# Substitutions in a minibinder against mannitol-specific phosphotransferase enzyme IIA

The target was the mannitol-specific phosphotransferase enzyme IIA component.

Target sequence: MTTEGNSPEILRRDAIFLDLPASSKAEAIEFVGGKLVEFGLVEESYVPAMKLREESFSTFLGNGVSLPHGTFEAKSAVKGTGIVVGQFRDGVDWGDDATAHLVIGLAAANEDHVLVLSQLAEVLQDEELCEQLWTTDNADLVYETLTAEPEE

Starting binder sequence: SAREARKAMFGAMSEEEQERWRRTFNYEAARMRRRLERIVAKIPSLAKREAFLKRFDEVAGLFGEGSPPDLVVIMLLKILVEARKQ

Structure prediction before any mutation:
Amino acid sequence: MTTEGNSPEILRRDAIFLDLPASSKAEAIEFVGGKLVEFGLVEESYVPAMKLREESFSTFLGNGVSLPHGTFEAKSAVKGTGIVVGQFRDGVDWGDDATAHLVIGLAAANEDHVLVLSQLAEVLQDEELCEQLWTTDNADLVYETLTAEPEE
Amino acid sequence: SAREARKAMFGAMSEEEQERWRRTFNYEAARMRRRLERIVAKIPSLAKREAFLKRFDEVAGLFGEGSPPDLVVIMLLKILVEARKQ
Repeated sequence: MTTEGNSPEILRRDAIFLDLPASSKAEAIEFVGGKLVEFGLVEESYVPAMKLREESFSTFLGNGVSLPHGTFEAKSAVKGTGIVVGQFRDGVDWGDDATAHLVIGLAAANEDHVLVLSQLAEVLQDEELCEQLWTTDNADLVYETLTAEPEE
Repeated sequence: SAREARKAMFGAMSEEEQERWRRTFNYEAARMRRRLERIVAKIPSLAKREAFLKRFDEVAGLFGEGSPPDLVVIMLLKILVEARKQ
């Protein structure tokens, strides 16, 4: 429930993983998807659905950021709303000359998809801020930046 | 098709759930549009400013035409990213 000017808590501090080793796109999706499973936000079947979604429509936004999430058909596997942040300083080849340095796995119940993506928009549209987030070793900076209240 | 995917999704929802999706999308798209307005105000070319706003409105309209809202929001986000780089 997010209609009263309060954003849901979509990110836990322990859901931020900095300086992850070099990975393929599939490995990066599996990592953040596996953490969504560990946190109880999704069932295991959601991770293959994230891969299917990515192949049908790339979630790369620009600014070194991708937002892998599952297909609509996997909605029964979603148990809660939240994100996992994977920081890949060396970058992950996302295809089509895209390199993802922030791979943000997203689980969202129902219309929360729209809320979560909109909540992240202020950060994700800012190239310098995104670069700051993928180079920092400070998880609190990542947390505070991504959970800051968006402008109205 | 994107329209068929939306029909499958919404066909499993009650009218109350569908209305929540519409309200949530409209509210958040309006917020994103206001952000785009602030971004494009920094672009010297009036023609470019208007082109970004027109494109945003066209993409946002895809929701009412049956496109899945998560795809539409990602497309709207890409417009903000492109405009910021001008």

The structures and binding effects described here are all model predictions, and experiments might show something different.

Trial 1. Predicted binding affinity following A8V turned out about the same as for the starting design. A8, in helix 1 of the binder, only grazed the target's F72, and valine found no lasting partner there. The extra methyl groups apparently had nothing to rest against, and the starting design remained the incumbent.

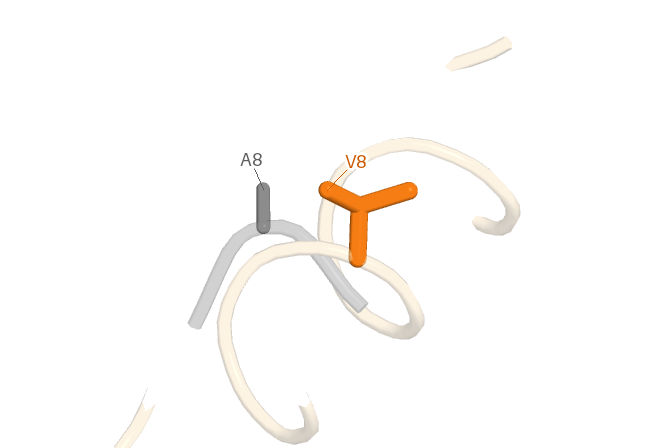
Close-up of A8V, with the old side chain in gray and the new one in orange; target residues, blue in close-ups, are here too distant to be drawn. These views use one predicted model apiece and draw its polar contacts as dashes; the text goes by what most predictions agree on, which may be fewer bonds.

Trial 2. Due to R6W, the modelled interaction was greatly reinforced. The arginine in helix 1 had made no stable contact with the target, whereas the tryptophan lay against target F72. The binder's W21, P69 and D70 also closed in on that ring, although its I74 left target F57 and its R84 stopped packing against target D126. An indole offers a phenyl ring a broad nonpolar face, and the likely explanation is that it helped enclose F72 between helices 1, 2 and 4. R6W was carried forward in the new incumbent.

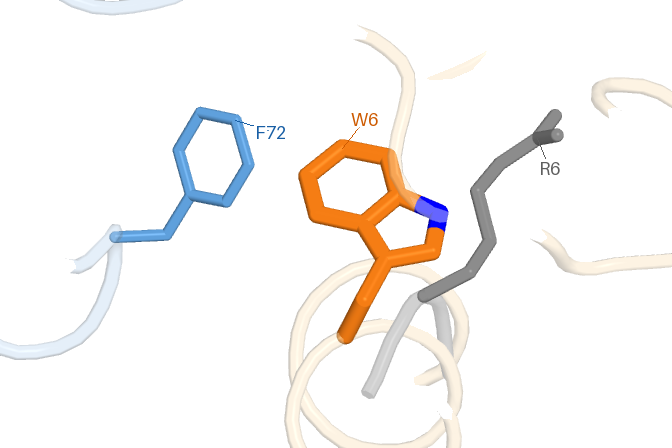
The R6W substitution, shown with target F72.

Trial 3. Against the incumbent, E28V likely tied on predicted binding. In helix 2, E28 had rested on the target's V114, L115 and S118 and formed a hydrogen bond to the serine. Valine kept the packing without the hydrogen bond. Along the same helix, Y27 reached target L115 and R38 paired with target E152, while T24 lost target V114. Covering this largely nonpolar patch seemed to matter more than bonding to S118. The substitution was not kept.

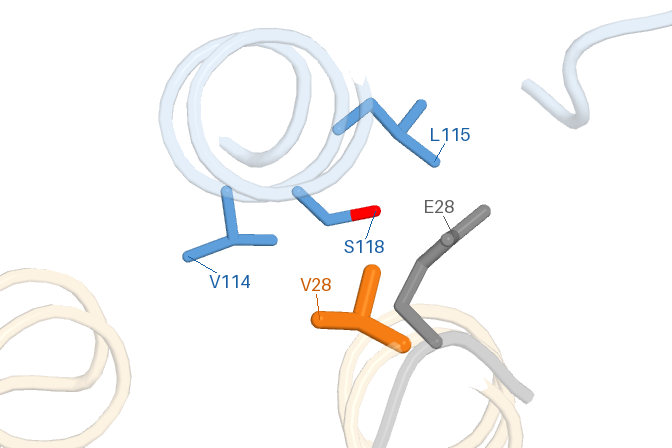
E28V beside the target's V114, L115 and S118.

Trial 4. Swapped into the incumbent, K85R did not appreciably alter computed binding. The lysine, at the end of helix 4, had only brushed target N63 and E127; arginine formed a hydrogen bond to N63. The binder's M32, I74 and R84 also gained packing against target S118, F57 and D126, respectively. A hydrogen bond so near the chain terminus probably competes with water and earns little. K85 stayed.

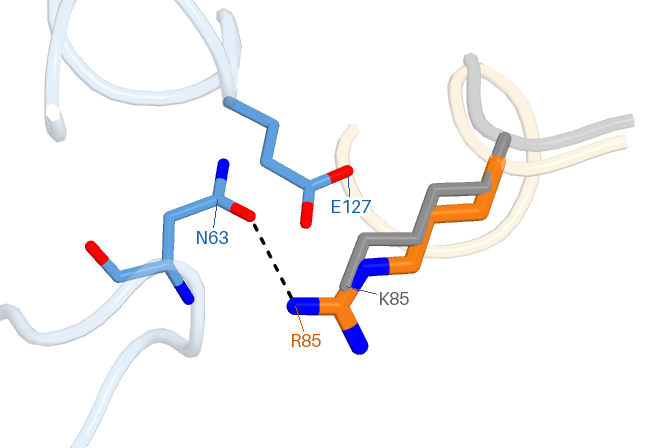
K85R with target residues N63 and E127.

Trial 5. L71I left predicted binding to the target essentially unchanged. Both isomers, in helix 4, leaned on target F57, and the binder's M32, I74 and R84 picked up the same contacts as in the previous trial. Moving the branch point closer to the backbone preserves size and hydrophobicity, and the phenyl ring appeared indifferent to the change in shape. The incumbent kept its leucine.

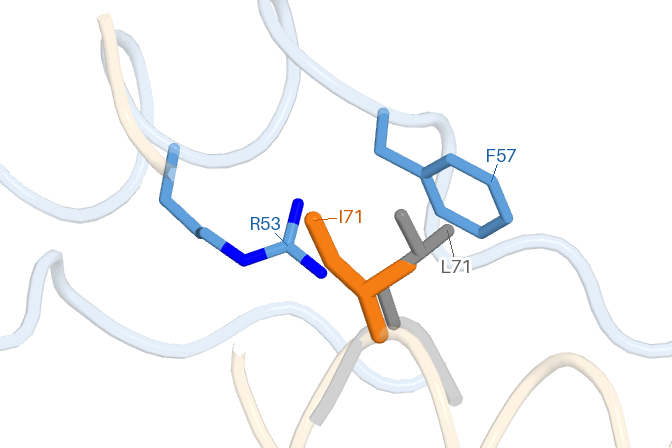
L71I, with the target's R53 and F57 alongside.

Trial 6. Computed affinity following L71P turned out lower. Proline still touched target F57, and the binder's I74 and M75 joined it there, so lost packing did not account for the result. Proline lacks an amide hydrogen and restricts the backbone, and it may have strained helix 4 next to D70, the binder residue that engaged target R53 and H69. The substitution was dropped.

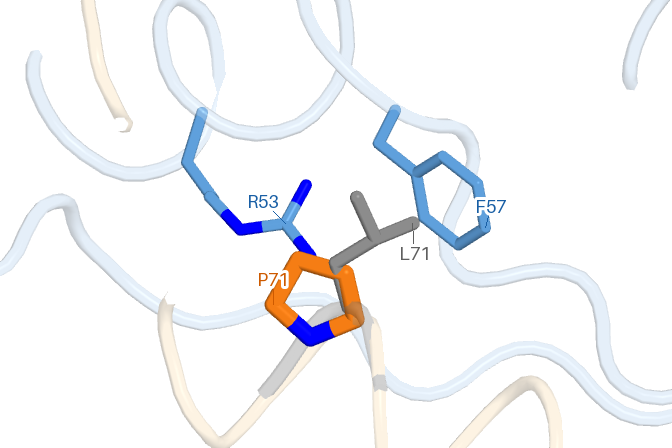
L71P, with the target's R53 and F57 alongside.

Trial 7. With R35K, the predicted interaction was largely undisturbed. R35, in helix 2, had lain against target E122 and Q125 and formed a salt bridge to E122. Lysine kept that bridge and the Q125 contact and also paired with target E151. Nearby, binder R38 bridged to E151 too, and binder R31 met target P150. Either long, positively charged side chain seemed to suit this acidic stretch of the target, and R35 was retained.

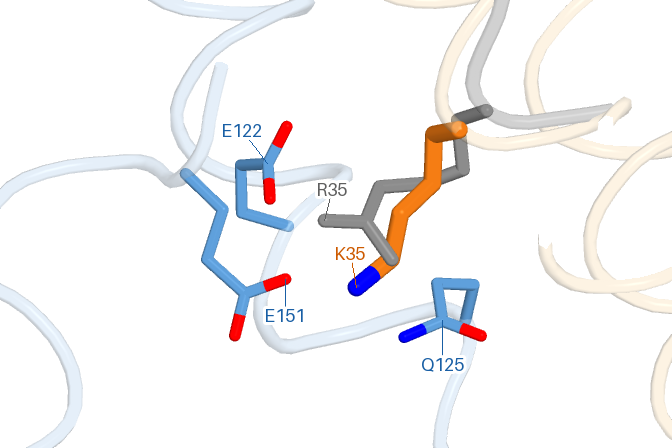
R35K among target residues E122, Q125 and E151.

Trial 8. Against the incumbent, P69R was predicted to lose on binding by a wide margin. P69, early in helix 4, had been part of the cluster around target F72. Arginine turned instead to the target's E111 and D112, making a hydrogen bond to the backbone of the first and a salt bridge to the second. Meanwhile binder D70 traded target F72 for H113, and target E111 lost its salt bridge to binder R20 and its packing with binder T24. The new polar contacts were probably poor compensation for opening the enclosure around F72. Proline stayed.

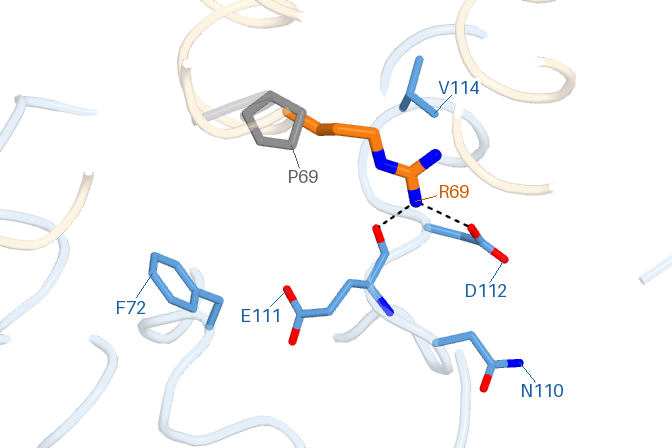
P69R with the target's F72, N110, E111, D112 and V114.

Trial 9. Introduced into the incumbent, R20M made no real difference to modelled binding. R20, in helix 2, had both packed against target E111 and formed a salt bridge with it. Methionine, long but uncharged, preserved only the packing. The salt bridge therefore looked dispensable, which also suggested that its loss was not the main trouble with P69R. R20M was not adopted.

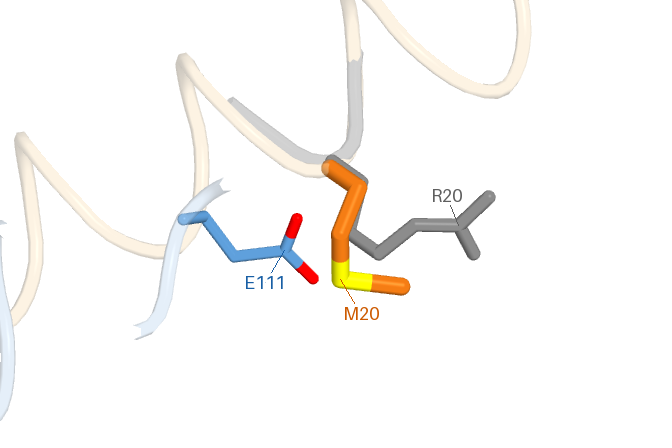
R20M next to target E111.

Trial 10. L71N left expected binding about where it was. Asparagine maintained the leucine's contact with target F57 and added a hydrogen bond to target R53, while the binder's I74 and M75 also settled against F57. These gains may have offset the loss of a hydrophobic side chain. With both isoleucine and asparagine tolerated, the proline result looked still more like a backbone effect. The incumbent was unchanged.

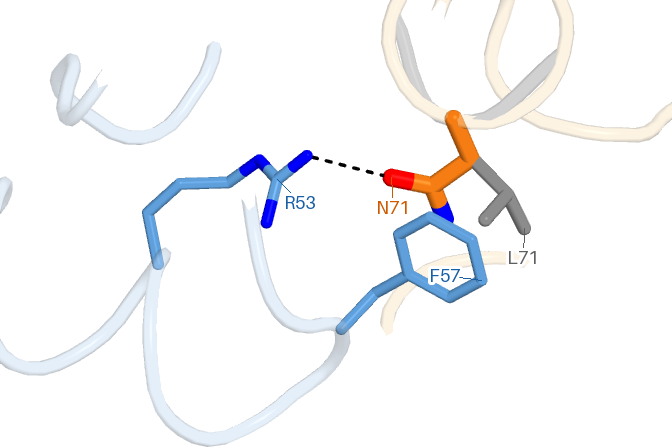
L71N, with the target's R53 and F57 alongside.

Trial 11. Predicted affinity following F25N turned out much lower. Both residues, in helix 2, only skimmed target V114, so direct contact did not explain the drop. The changes lay elsewhere: binder T24 came away from target E111 and V114, binder P69 lost target F72, and binder D70 gained target H113. F25 plausibly supported the binder's own packing, holding helices 2 and 4 in register in a way that a small polar amide could not. The phenylalanine was kept.

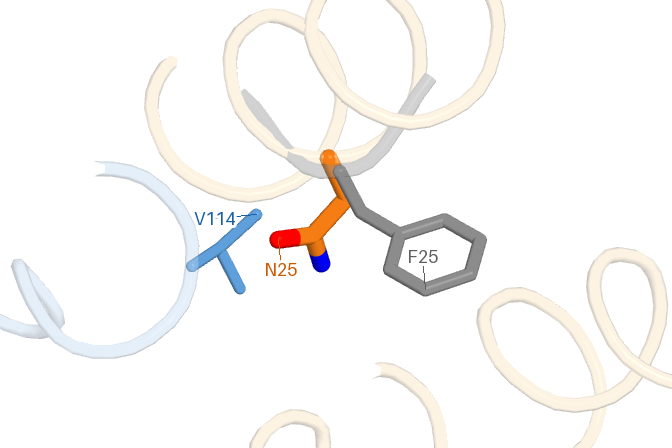
F25N, shown with target V114.

Trial 12. With E28L, the computed interaction was more or less undisturbed. Like valine before it, leucine covered target V114, L115 and S118 and gave up the hydrogen bond to the serine. Other contacts shifted both ways: binder D70 gained target F57 and binder L80 gained target Q125, while the binder's T24 and V73 lost target V114 and L117, respectively. This supported the reading that position 28 served through packing and needed no charge. E28 remained.

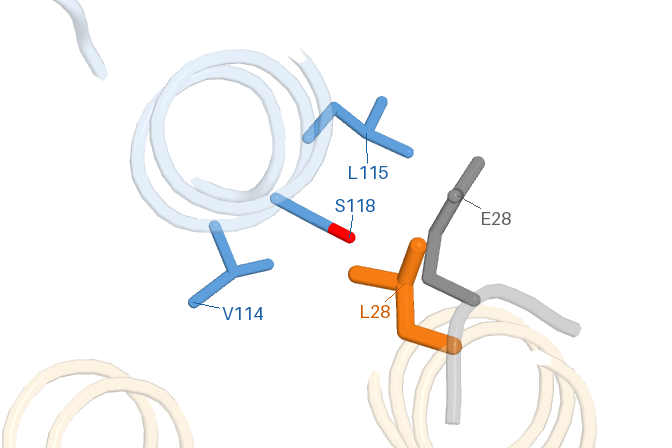
E28L beside the target's V114, L115 and S118.

Trial 13. Against the incumbent, A5G likely tied on modelled binding. Alanine and glycine at this helix 1 position each made only glancing contact with target E73. Although it sat next to the binder's W6, the methyl group appeared to contribute little, and any extra flexibility from glycine carried no evident cost. The substitution was not taken forward.

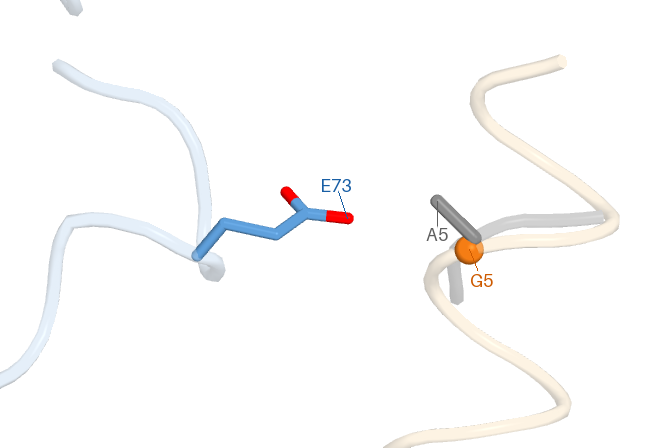
A5G, shown with target E73.

Trial 14. Swapped into the incumbent, R20A did not noticeably alter predicted binding. Alanine scarcely reached target E111, giving up both the salt bridge and the packing that arginine had supplied, and no contacts appeared elsewhere to compensate. This went further than R20M and implied that most of the side chain at position 20 was expendable. With nothing gained, the incumbent kept R20.

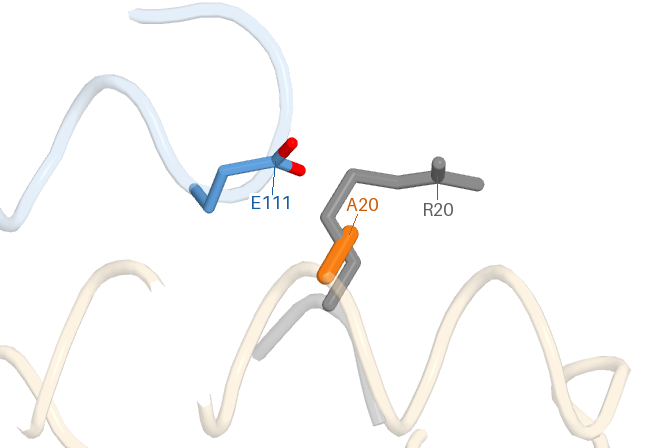
R20A next to target E111.

Trial 15. L77G strengthened predicted binding to the target. L77, midway along helix 4, had pressed against target L61 and A121, which glycine hardly touched. In exchange, the binder's M32 and V73 both came into contact with target S118. Glycine usually costs a helix stability and removes hydrophobic surface, so one reasonable inference is that leucine had been too bulky here and that its removal let the neighbouring side chains seat more closely. No other residue was tried at this position, leaving open whether glycine itself or merely small size mattered. L77G joined R6W in the new incumbent.

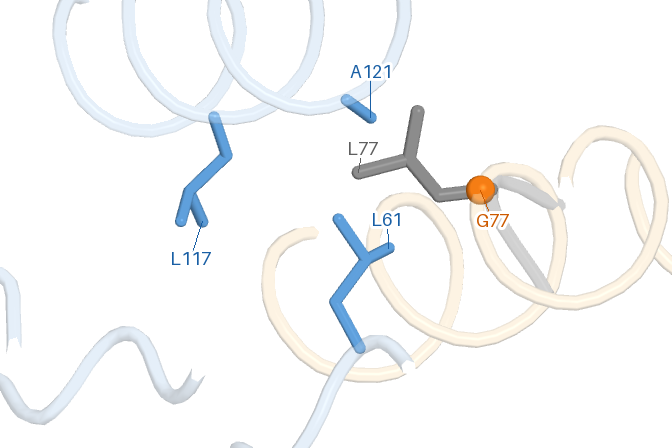
L77G with target residues L61, L117 and A121.

Trial 16. Modelled affinity following P69M turned out lower than that of the new incumbent. Methionine abandoned the proline's contact with target F72 and lay against target H113 and V114. The binder's W21 and D70 also engaged H113 and its I74 reached target L117, but its M32 lost target S118. A charged and a nonpolar replacement had now both left F72 and both fared worse, suggesting that proline's compact ring, its rigid backbone or both suited this site. P69 was retained.

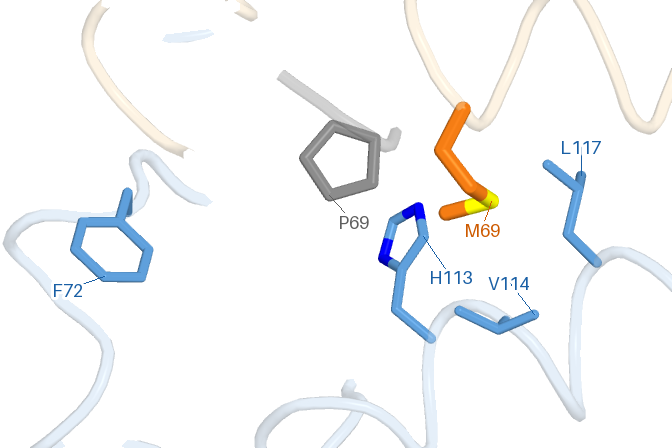
P69M with the target's F72, H113, V114 and L117.

Trial 17. Due to D70Y, the predicted interaction was undermined. D70, in helix 4, had formed a salt bridge with target R53 and a hydrogen bond with target H69, while nestling among the target's F57, H69 and F72. Tyrosine made only marginal contact with target R53 and L117, and binder M32 again parted from target S118. Despite its aromatic neighbours, the site seemed to call for a small carboxylate that could satisfy the arginine and histidine. The substitution was rejected.

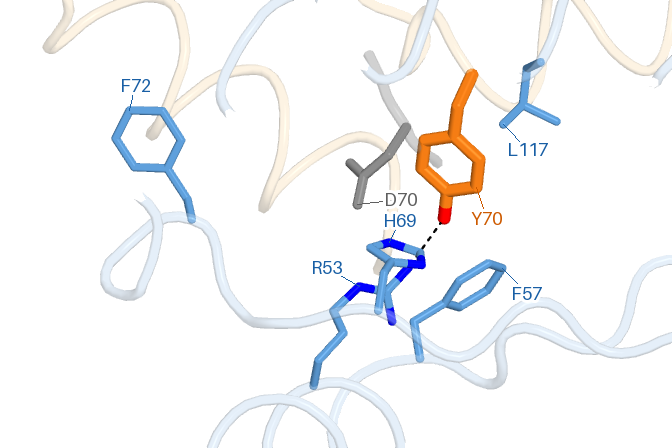
D70Y among target residues R53, F57, H69, F72 and L117.

The best design overall was R6W+L77G, which was predicted to bind far better than the start and had a confidently modelled interface.

Final binder sequence: SAREAWKAMFGAMSEEEQERWRRTFNYEAARMRRRLERIVAKIPSLAKREAFLKRFDEVAGLFGEGSPPDLVVIMLGKILVEARKQ

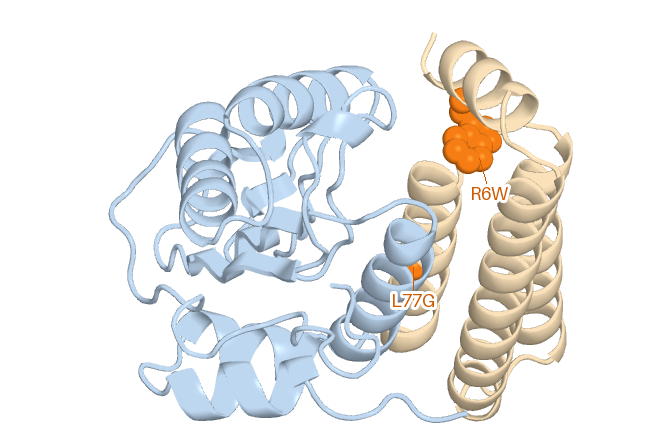
The whole final complex, with the target in pale blue, the binder in pale orange and the substitutions R6W+L77G as orange spheres.

Above all, the predictions favored a binder that surrounded target F72, with a large aromatic side chain at binder position 6 joining W21, P69 and D70. They preferred proline at 69 to the longer arginine and methionine, and aspartate at 70, facing target R53 and H69, to tyrosine. Along the target's V114, L115, L117 and S118, the binder's W21, T24, E28, M32 and V73 supplied the packing, with glutamate, valine and leucine serving about equally at 28. Opposite target L61 and A121, minimal bulk was favored at binder position 77. Phenylalanine was preferred at 25, probably as internal support.

Elsewhere the predictions were permissive. Either arginine or lysine served at binder position 35, near the target's acidic E122 and E151, and positions 5, 8, 20 and 85 were indifferent to the substitutions tried. Position 71 accepted leucine, isoleucine or asparagine against target F57. The changes to avoid, on these predictions, were proline at 71, a small polar residue at 25, a bulky neutral residue at 70, and a long side chain at 69 that gave up target F72 for contacts elsewhere.